Side-chain choices for a minibinder against UPF0231 protein VF_2154

This site on UPF0231 protein VF_2154, from Vibrionaceae, posed a problem of mixed chemistry. A strand and its adjoining loop placed charged side chains and polar backbone groups beside the phenylalanines and arginine at the target's C-terminal end. Covering such a surface shields greasy atoms from water, but it can also strip water from polar groups, which then need new partners.

Target sequence: MDYEFKKNTLEGTYHANFSMGHEAMGRWLVEDVAKNTDLLAEIYKHIALIKNTQDEWTLSGKVMTLVLSDQEVIVQENALFEQSDEEFEEDIHMYDDECISVCGLEDFETMLQSWEAFINRF

Starting minibinder, 65 residues: SPPLTPEEREELIGMAIKLTIQLIEEIYNYLNSSGGDREMYKEYIENLIEDIKQILYRLYPELAQ

Co-folded model of the target and the binder:
Amino acid sequence: MDYEFKKNTLEGTYHANFSMGHEAMGRWLVEDVAKNTDLLAEIYKHIALIKNTQDEWTLSGKVMTLVLSDQEVIVQENALFEQSDEEFEEDIHMYDDECISVCGLEDFETMLQSWEAFINRF
Amino acid sequence: SPPLTPEEREELIGMAIKLTIQLIEEIYNYLNSSGGDREMYKEYIENLIEDIKQILYRLYPELAQ
């Protein structure tokens, strides 16, 4: 999973460019996490707990849902999560990588640390 | 793009100056760093250069030609 963070000062907006298959992670980061440092602290707490207990933790955001587990992290659209049984999911799923992202827990933690460092400087 | 008002132009000049000062700071940080921090400062420098260029092109569209 590769990523690059940018700020557009003219628009006052943040952008997160992720490698193919991980676009959903970028959307979650910008739209649901943004500059919310209290949320980041809560996520870091649960990453530490999961490493010790192998429990699963779910955080429902405005547009995306985060699922943390010992070996993997899943980010997916709330609409996709609710509509998984619908017939028209195939048309929506022609770009599945835009609706769901999966990565390792260590890669996820490293990415969050990079995001936090970026928003503290930009 | 619509023409800049005097107020918008002044704001853009201020942004460009502030970002240029930060660019100088990140270059200094890059020169005094090592390992993973060095790569981080390089990425910050690259982002600042692009952001400053976009502001300058808004102020002086002829520079984008």
């Amino acid at each position: 999973m590769d990523y690059e963070f940018k700020k557009n000062t003219l628009e006052g907006t943040y952008h997160a460019n992720f490698s193919m298959g991980h676009e959903a992670m970028g959307r979650w980061l910008v739209e649901d996490v943004a500059k919310n440092t209290d949320l980041l602290a809560e996520i870091y707490k649960h990453i530490a707990l999961i490493k010790n207990t192998q429990d699963e933790w779910t955080l429902s955001g405005k547009v995306m849902t985060l699922v943390l587990s010992d070996q993997e992290v899943i980010v997916q659209e709330n609409a996709l999560f609710e509509q998984s049984d619908e017939e028209f999911e195939e048309d929506i799923h022609m770009y599945d990588d835009e609706c769901i992202s999966v990565c390792g827990l260590e890669d996820f933690e490293t990415m969050l640390q990079s995001w936090e460092a970026f928003i503290n400087r930009f | 793009s619509p023409p800049l008002t005097p107020e918008e132009r002044e704001e853009l000049i201020g942004m460009a100056i502030k970002l240029t000062i930060q660019l100088i700071e990140e270059i200094y940080n890059y020169l005094n760093s090592s390992g993973g921090d060095r790569e981080m400062y390089k990425e910050y420098i690259e982002n600042l250069i692009e952001d400053i260029k976009q502001i300058l092109y808004r102020l002086y569209p002829e520079l984008a030609q």

All structures and binding outcomes described here were computed, and none was measured in a laboratory.

The binder met the site with two helices. On the first, L12, M15 and L19 lay against the target's loop at T9 and L10, while Q22 and E26 engaged target R121. On the second, Y44, N47 and L48 gathered around target F122, and D51 and I55 met the loop. Each variant was made from the current lead, initially the starting design, and compared with it. Edited positions always refer to the binder.

1. The first variant combined M to I at position 40 with N to H at position 47, both on the second helix. M40 had no stable contact with the target, while N47 rested against target K6 and F122. Predicted binding was essentially unchanged, and neither edit was kept. I40 made no lasting contact either. H47 added packing against target K7 and F118 and a hydrogen bond to the K7 backbone, but the extra contacts brought no evident benefit.

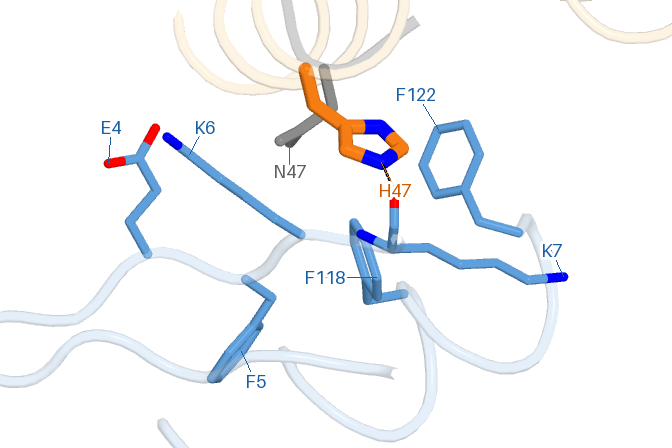
N to H at position 47 near target K6, K7, F118 and F122, with the old side chain in gray, the new one in orange and target residues in blue. Only one of the repeated predictions is pictured each time, with dashes for its possible hydrogen bonds; only those that persist from model to model count as bonds in the text.

2. N to H at position 47 was next made alone, again replacing the asparagine beside target K6 and F122. The variant ranked about level with the start, which remained the current lead. Histidine made the same contacts as before, suggesting that the edit at position 40 had not masked a gain. The cost of burying a polar ring may have offset its added packing.

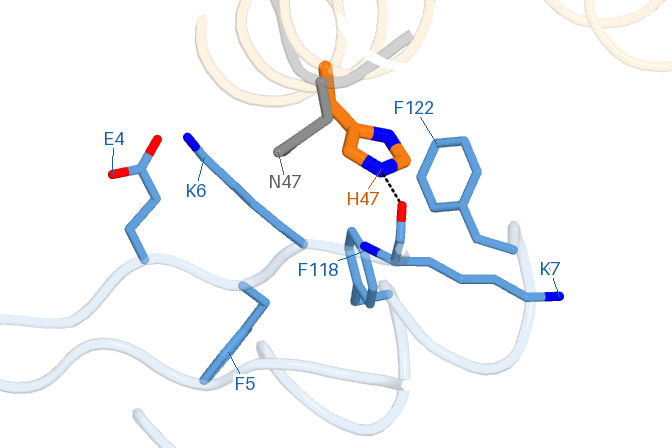
N to H at position 47, shown with target residues E4 through K7, F118 and F122.

3. The same asparagine, lying between target K6 and F122, received a larger ring in N to W at position 47. Predicted binding was reduced, and the edit was dropped. The binder could not be placed reliably, so there were no new contacts to interpret. The indole may have been awkward to fit between the target's strand and its aromatic residues.

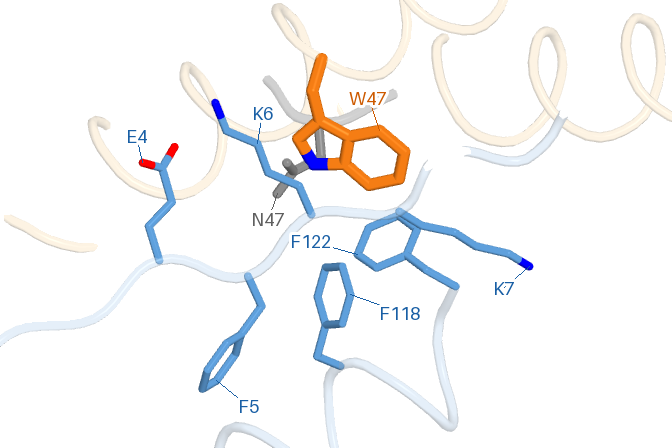
N to W at position 47, with target K6, K7, F118 and F122 nearby.

4. D to N at position 51 altered a second-helix residue that lay against target T9 and hydrogen-bonded to its side chain and backbone. This variant ranked far better and became the current lead. N51 still touched T9 and now hydrogen-bonded to the backbone of both target K7 and T9. Aspartate normally only accepts hydrogen bonds, whereas the similarly sized asparagine can also donate them. The amide probably matched this stretch of backbone while avoiding the cost of burying a charge.

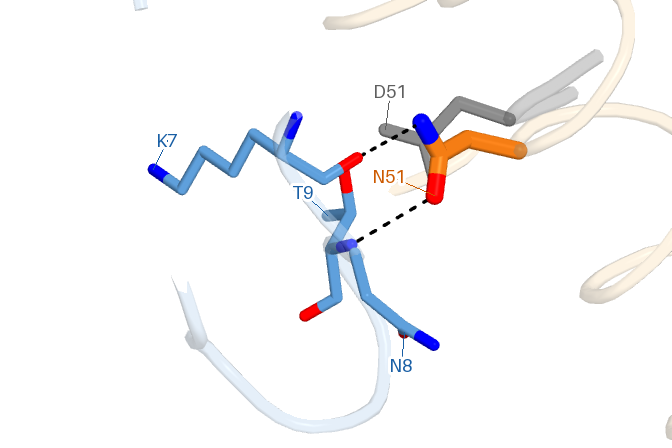
D to N at position 51 beside target K7, N8 and T9.

5. Two edits came together on the first helix, L to I at position 12 and L to D at position 19. In the current lead, L12 only grazed target L10, and L19 leaned on target T9. Predicted binding improved, and both were carried forward. I12 packed against L10, while D19 stayed against T9 and added a hydrogen bond to it. A closer hydrophobic fit or a partner for the threonine hydroxyl could have helped, but neither edit was tested alone.

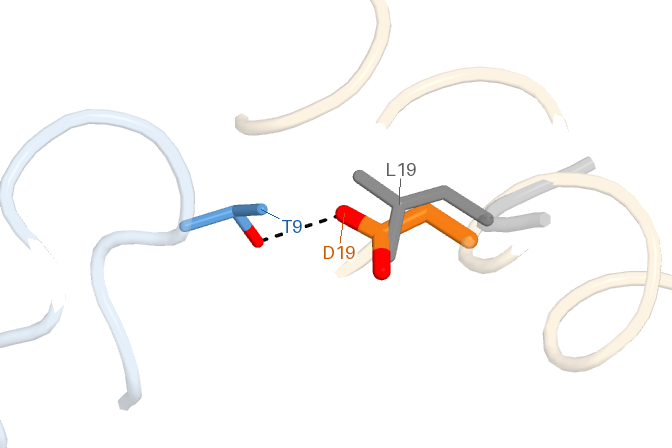
L to D at position 19 next to target T9.

6. N to E at position 47 replaced an amide that touched target K6 and F122 and, in this lead, hydrogen-bonded to the target's K7 backbone. By the model, the variant was much less likely to bind, and it was set aside. No dependable arrangement of the complex emerged. Despite the nearby lysine, a carboxylate may have been poorly suited to a space lined by backbone and aromatic rings.

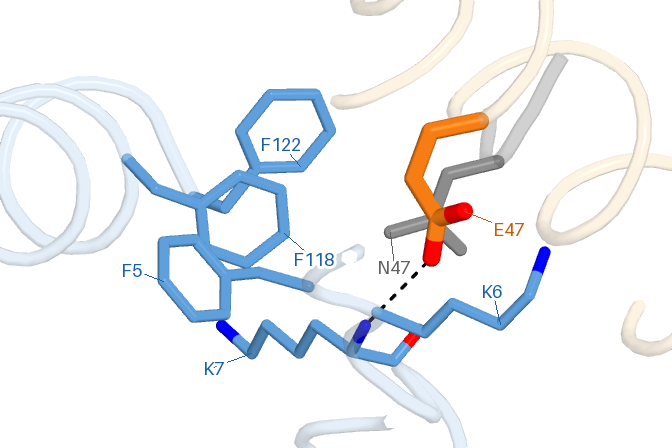
N to E at position 47 among target F5, K6, K7, F118 and F122.

7. With N to H at position 51, a ring replaced the amide that bonded to the backbone of target K7 and T9 and to the T9 side chain, and also touched N8. The variant ranked far worse, so N51 stayed. The modelled complex was too uncertain for its contacts to be read. Histidine can donate and accept hydrogen bonds, but its bulk and geometry probably did not fit here.

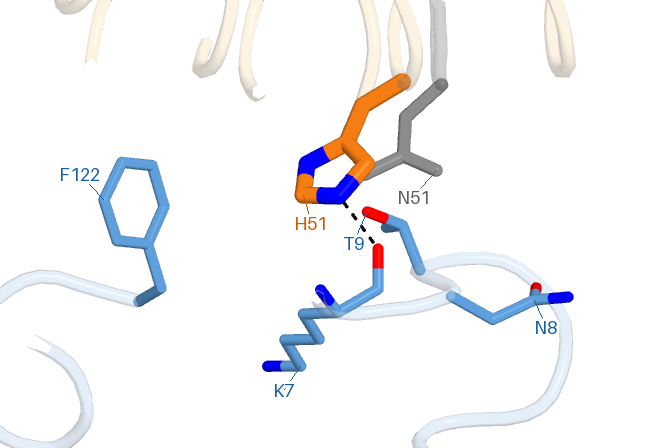
N to H at position 51, shown with target K7, N8, T9 and F122.

8. Y to W at position 44 enlarged a second-helix aromatic residue that lay against target F118, R121 and F122 and hydrogen-bonded to the F118 backbone. The edit was expected to enhance affinity and joined the current lead. W44 gave up that hydrogen bond but preserved the packing and extended it to target A117. Broader coverage of the target's helix apparently outweighed the bond from the tyrosine hydroxyl.

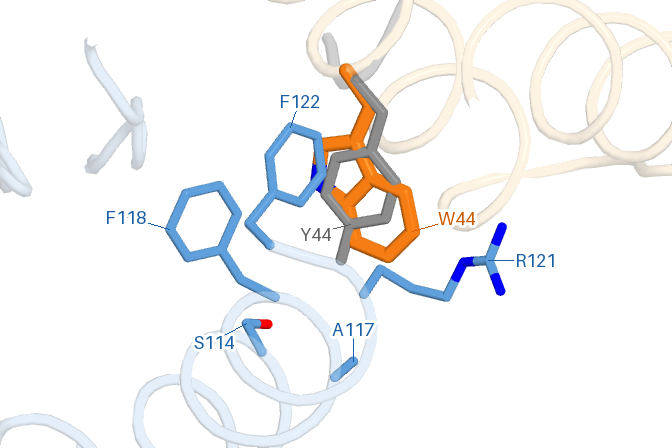
Y to W at position 44 with target S114, A117, F118, R121 and F122.

9. L to P at position 4 fell in the binder's N-terminal loop, where the leucine had no persistent target contact. Predicted binding stayed about the same, and the edit was not kept. Proline did not engage the target either, and the loop presumably tolerated its more restricted backbone.

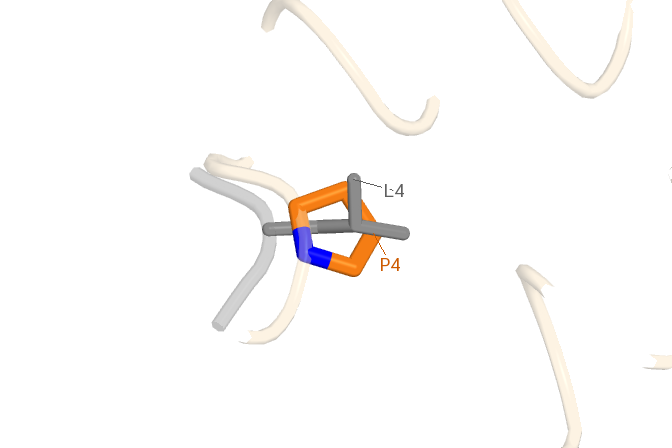
L to P at binder position 4, with no target residue close enough to be drawn.

10. This variant paired E to H at position 43 with N to W at position 47. E43 touched the like-charged target E4, while N47 contacted target K6 and bonded to the K7 backbone. Predicted binding was greatly reduced, and both edits were discarded. H43 still touched E4, and W47 bonded to the target's F5 backbone while packing against K6, K7, F118 and F122. However, binder Q22 and E25 lost their polar links to target R121, and binder W44 lost target A117. The indole may have shifted its neighbours, consistent with its poorer ranking alone, though H43 could have contributed.

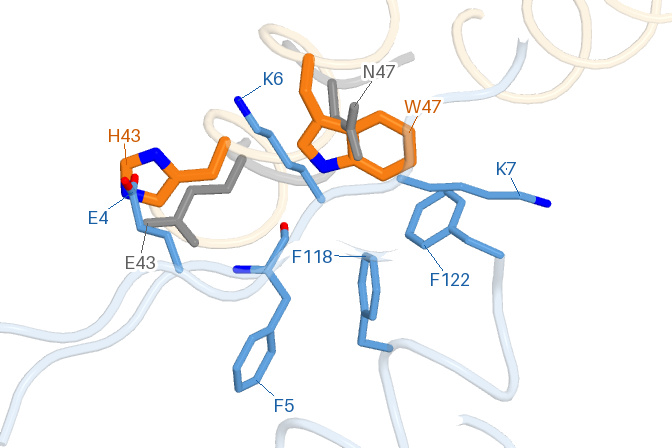
N to W at position 47 and E to H at position 43, near target E4 through K7, F118 and F122.

11. A to L at position 16 added bulk on the first helix, where alanine made no regular contact with the target. The ranking hardly moved, and the current lead stood. Leucine found no steady partner on the target, so its extra hydrophobic surface probably added nothing to the interface.

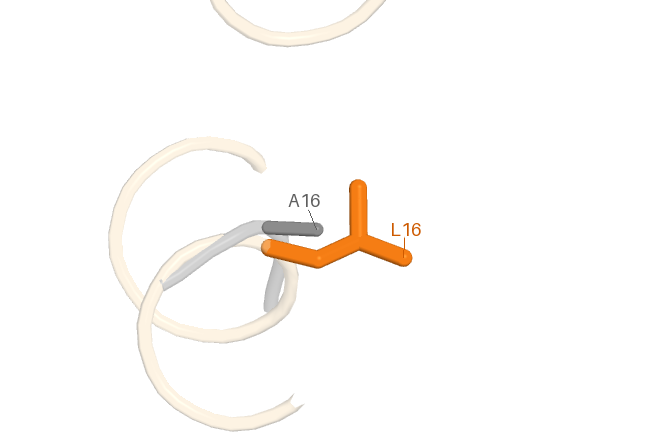
A to L at position 16, with no target residue near enough to appear.

12. N to S at position 51 shortened the side chain that bridged the backbone of target K7 and T9. This edit was expected to reduce affinity and was not retained. S51 hydrogen-bonded to the T9 side chain but lost the backbone bonds and the packing against target N8 and T9. Serine seemed too short to span the groups that the amide had joined.

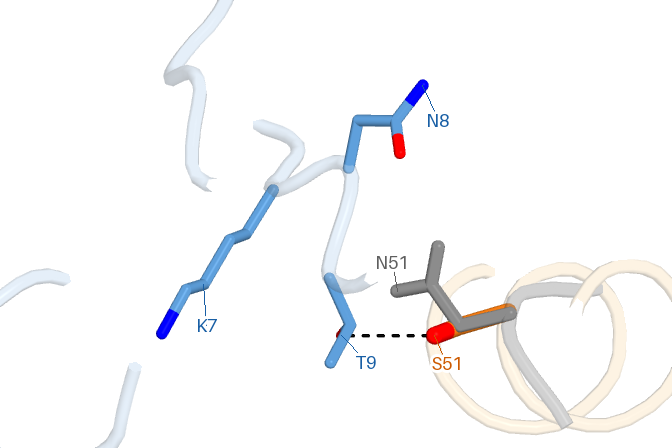
N to S at position 51 alongside target K7, N8 and T9.

13. Q to L at position 22 was combined with N to T at position 51. Both original amides bonded to target backbone, Q22 at R121 and N51 at K7 and T9. The pair ranked worse and was dropped. L22 packed against target F122 in place of its hydrogen bond, and T51 kept only the bond to the T9 backbone. New contacts from binder Q54 to target N8 and binder R58 to target L10 apparently did not compensate, though the cost could not be divided between the edits.

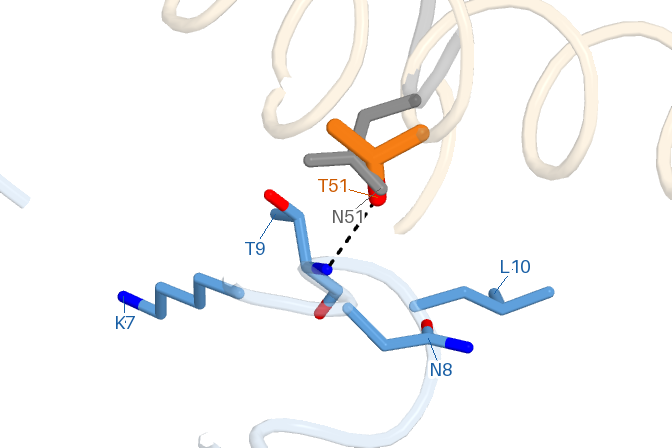
N to T at position 51 with target K7, N8, T9 and L10.

14. D to A at position 19 and N to Q at position 51 changed two residues that hydrogen-bonded to target T9, with N51 also reaching the K7 backbone. The model rated this variant far less likely to bind, leaving the current lead in place. A19 lost steady contact, and Q51 bonded only to the T9 side chain. Glutamine's extra methylene may have carried the amide out of register with the backbone, although losing D19 could also have mattered.

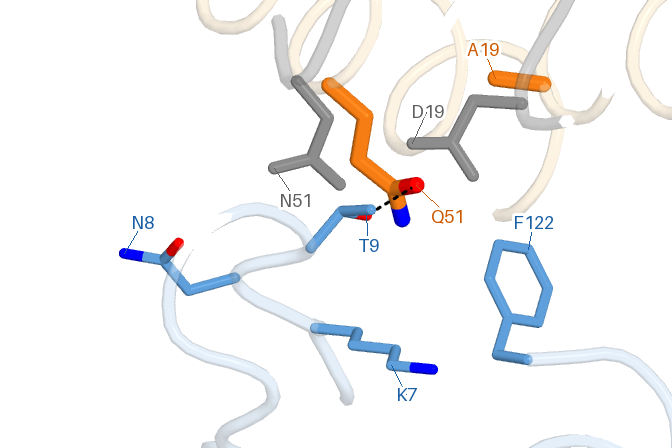
N to Q at position 51 and D to A at position 19, shown with target K7, N8, T9 and F122.

15. L to Y at position 48 replaced a second-helix leucine seated against target F122. Predicted binding was sharply reduced, and leucine was retained. Y48 still touched F122 and formed a hydrogen bond to the target's R121 backbone, while binder Q22 lost its own bond there. The longer side chain may have crowded this region and displaced an existing partner.

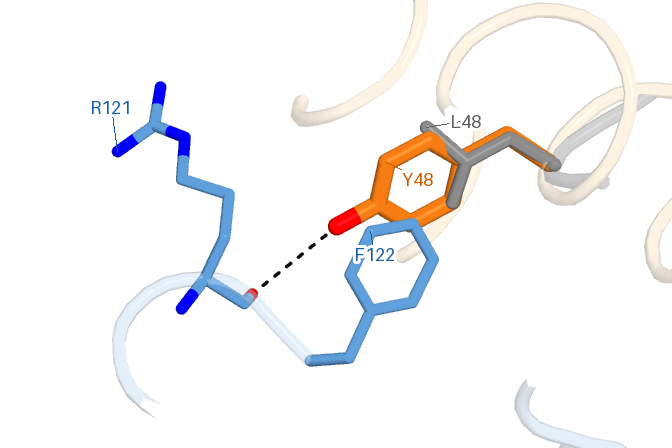
L to Y at position 48 beside target R121 and F122.

16. Next came Q to V at position 22 with N to D at position 47. Q22 bonded to the backbone of target R121, and N47 to that of target K7 while touching K6. The variant ranked far worse, and neither edit went forward. V22 lay against target F122 and D47 against K6, but both backbone bonds were gone. Together with the glutamate variant, this suggested that negative charge suited position 47 poorly, although the valine's share was unknown.

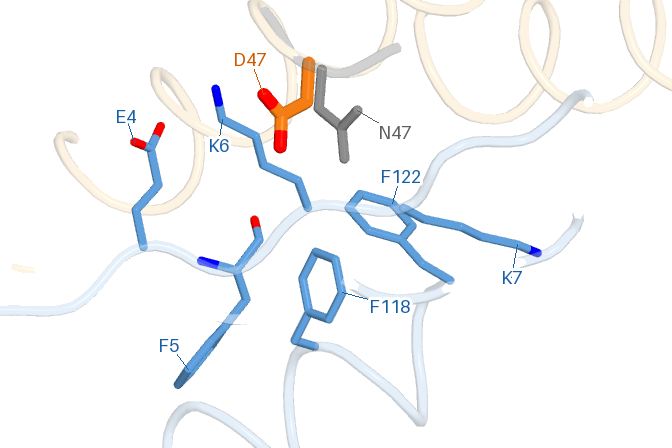
N to D at position 47 near target E4 through K7, F118 and F122.

17. N to I at position 47 accompanied R to E at position 58. N47 contacted target K6 and the K7 backbone, whereas R58 only brushed target L10. Together the edits were expected to reduce affinity, so the current lead was kept. I47 packed against target K6, F118 and F122 without the backbone bond, and E58 remained at the fringe of L10. Hydrophobic contact may have been a poor substitute for that bond, but the charge reversal was not tested separately.

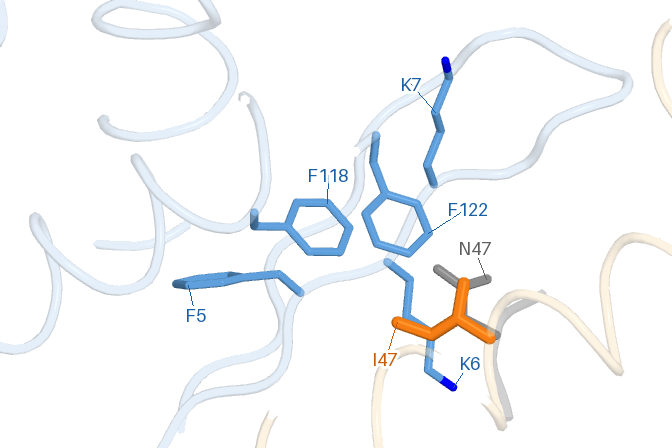
N to I at position 47 among target F5, K6, K7, F118 and F122.

18. L to S at position 48 put a small polar residue where leucine had rested on target F122. By the model, binding became much less likely, and the edit was rejected. S48 scarcely reached F122, and binder E26 lost its salt bridge to target R121. Taken with the tyrosine result, this pointed to a need for hydrophobic bulk of about leucine's size. Serine may also have made the helix less stable.

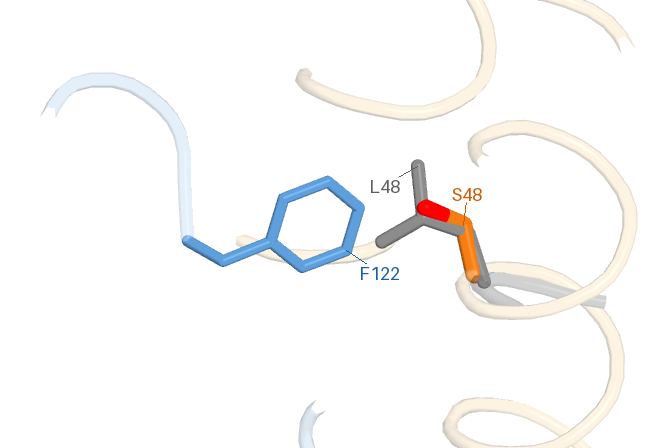
L to S at position 48 next to target F122.

The best design overall was variant 8, which ranked far better than the start and had a confidently predicted interface. It carried L to I at position 12, L to D at position 19, Y to W at position 44 and D to N at position 51.

Final sequence: SPPLTPEEREEIIGMAIKDTIQLIEEIYNYLNSSGGDREMYKEWIENLIENIKQILYRLYPELAQ

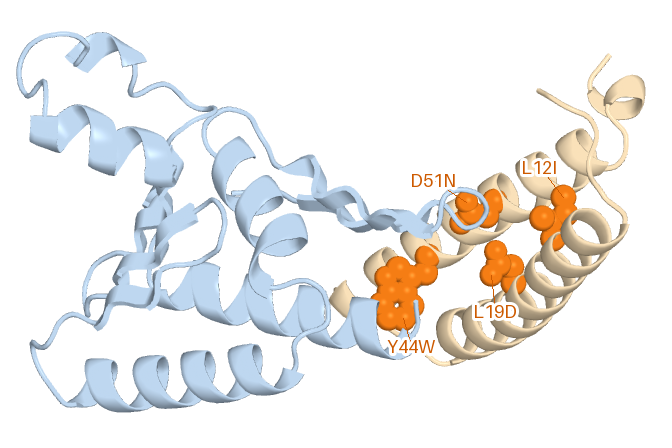
The whole final complex, with the target in pale blue, the binder in pale orange and the side chains that differ from the start as orange spheres.

Along the target's strand and loop, the predictions favored short, neutral side chains able to hydrogen-bond to backbone. The clearest case was asparagine at binder position 51, bridging target K7 and T9. Position 47 accepted asparagine or histidine, each able to reach the K7 backbone. Binder I12 and D19 were favored as a pair against target L10 and T9, with M15 and I55 supplying further packing that no edit tested.

At the target's C-terminal end, the predictions favored a broad aromatic ring at binder position 44 and leucine at 48 against target F122. Binder Q22 bonded to the backbone of target R121, and binder E25 and E26 paired with its charge, though their individual contributions were not isolated.

The predictions argued against aspartate, histidine or serine at binder position 51, tryptophan or glutamate at 47, and tyrosine or serine at 48. Threonine or glutamine at 51, aspartate or isoleucine at 47, and aliphatic residues at 22 also appeared in lower-ranked variants, but only alongside other edits. The edits at positions 4, 16 and 40 made little difference. Overall, the predictions favored added packing only when the hydrogen bonds to the target's backbone at K7, T9 and R121 stayed intact.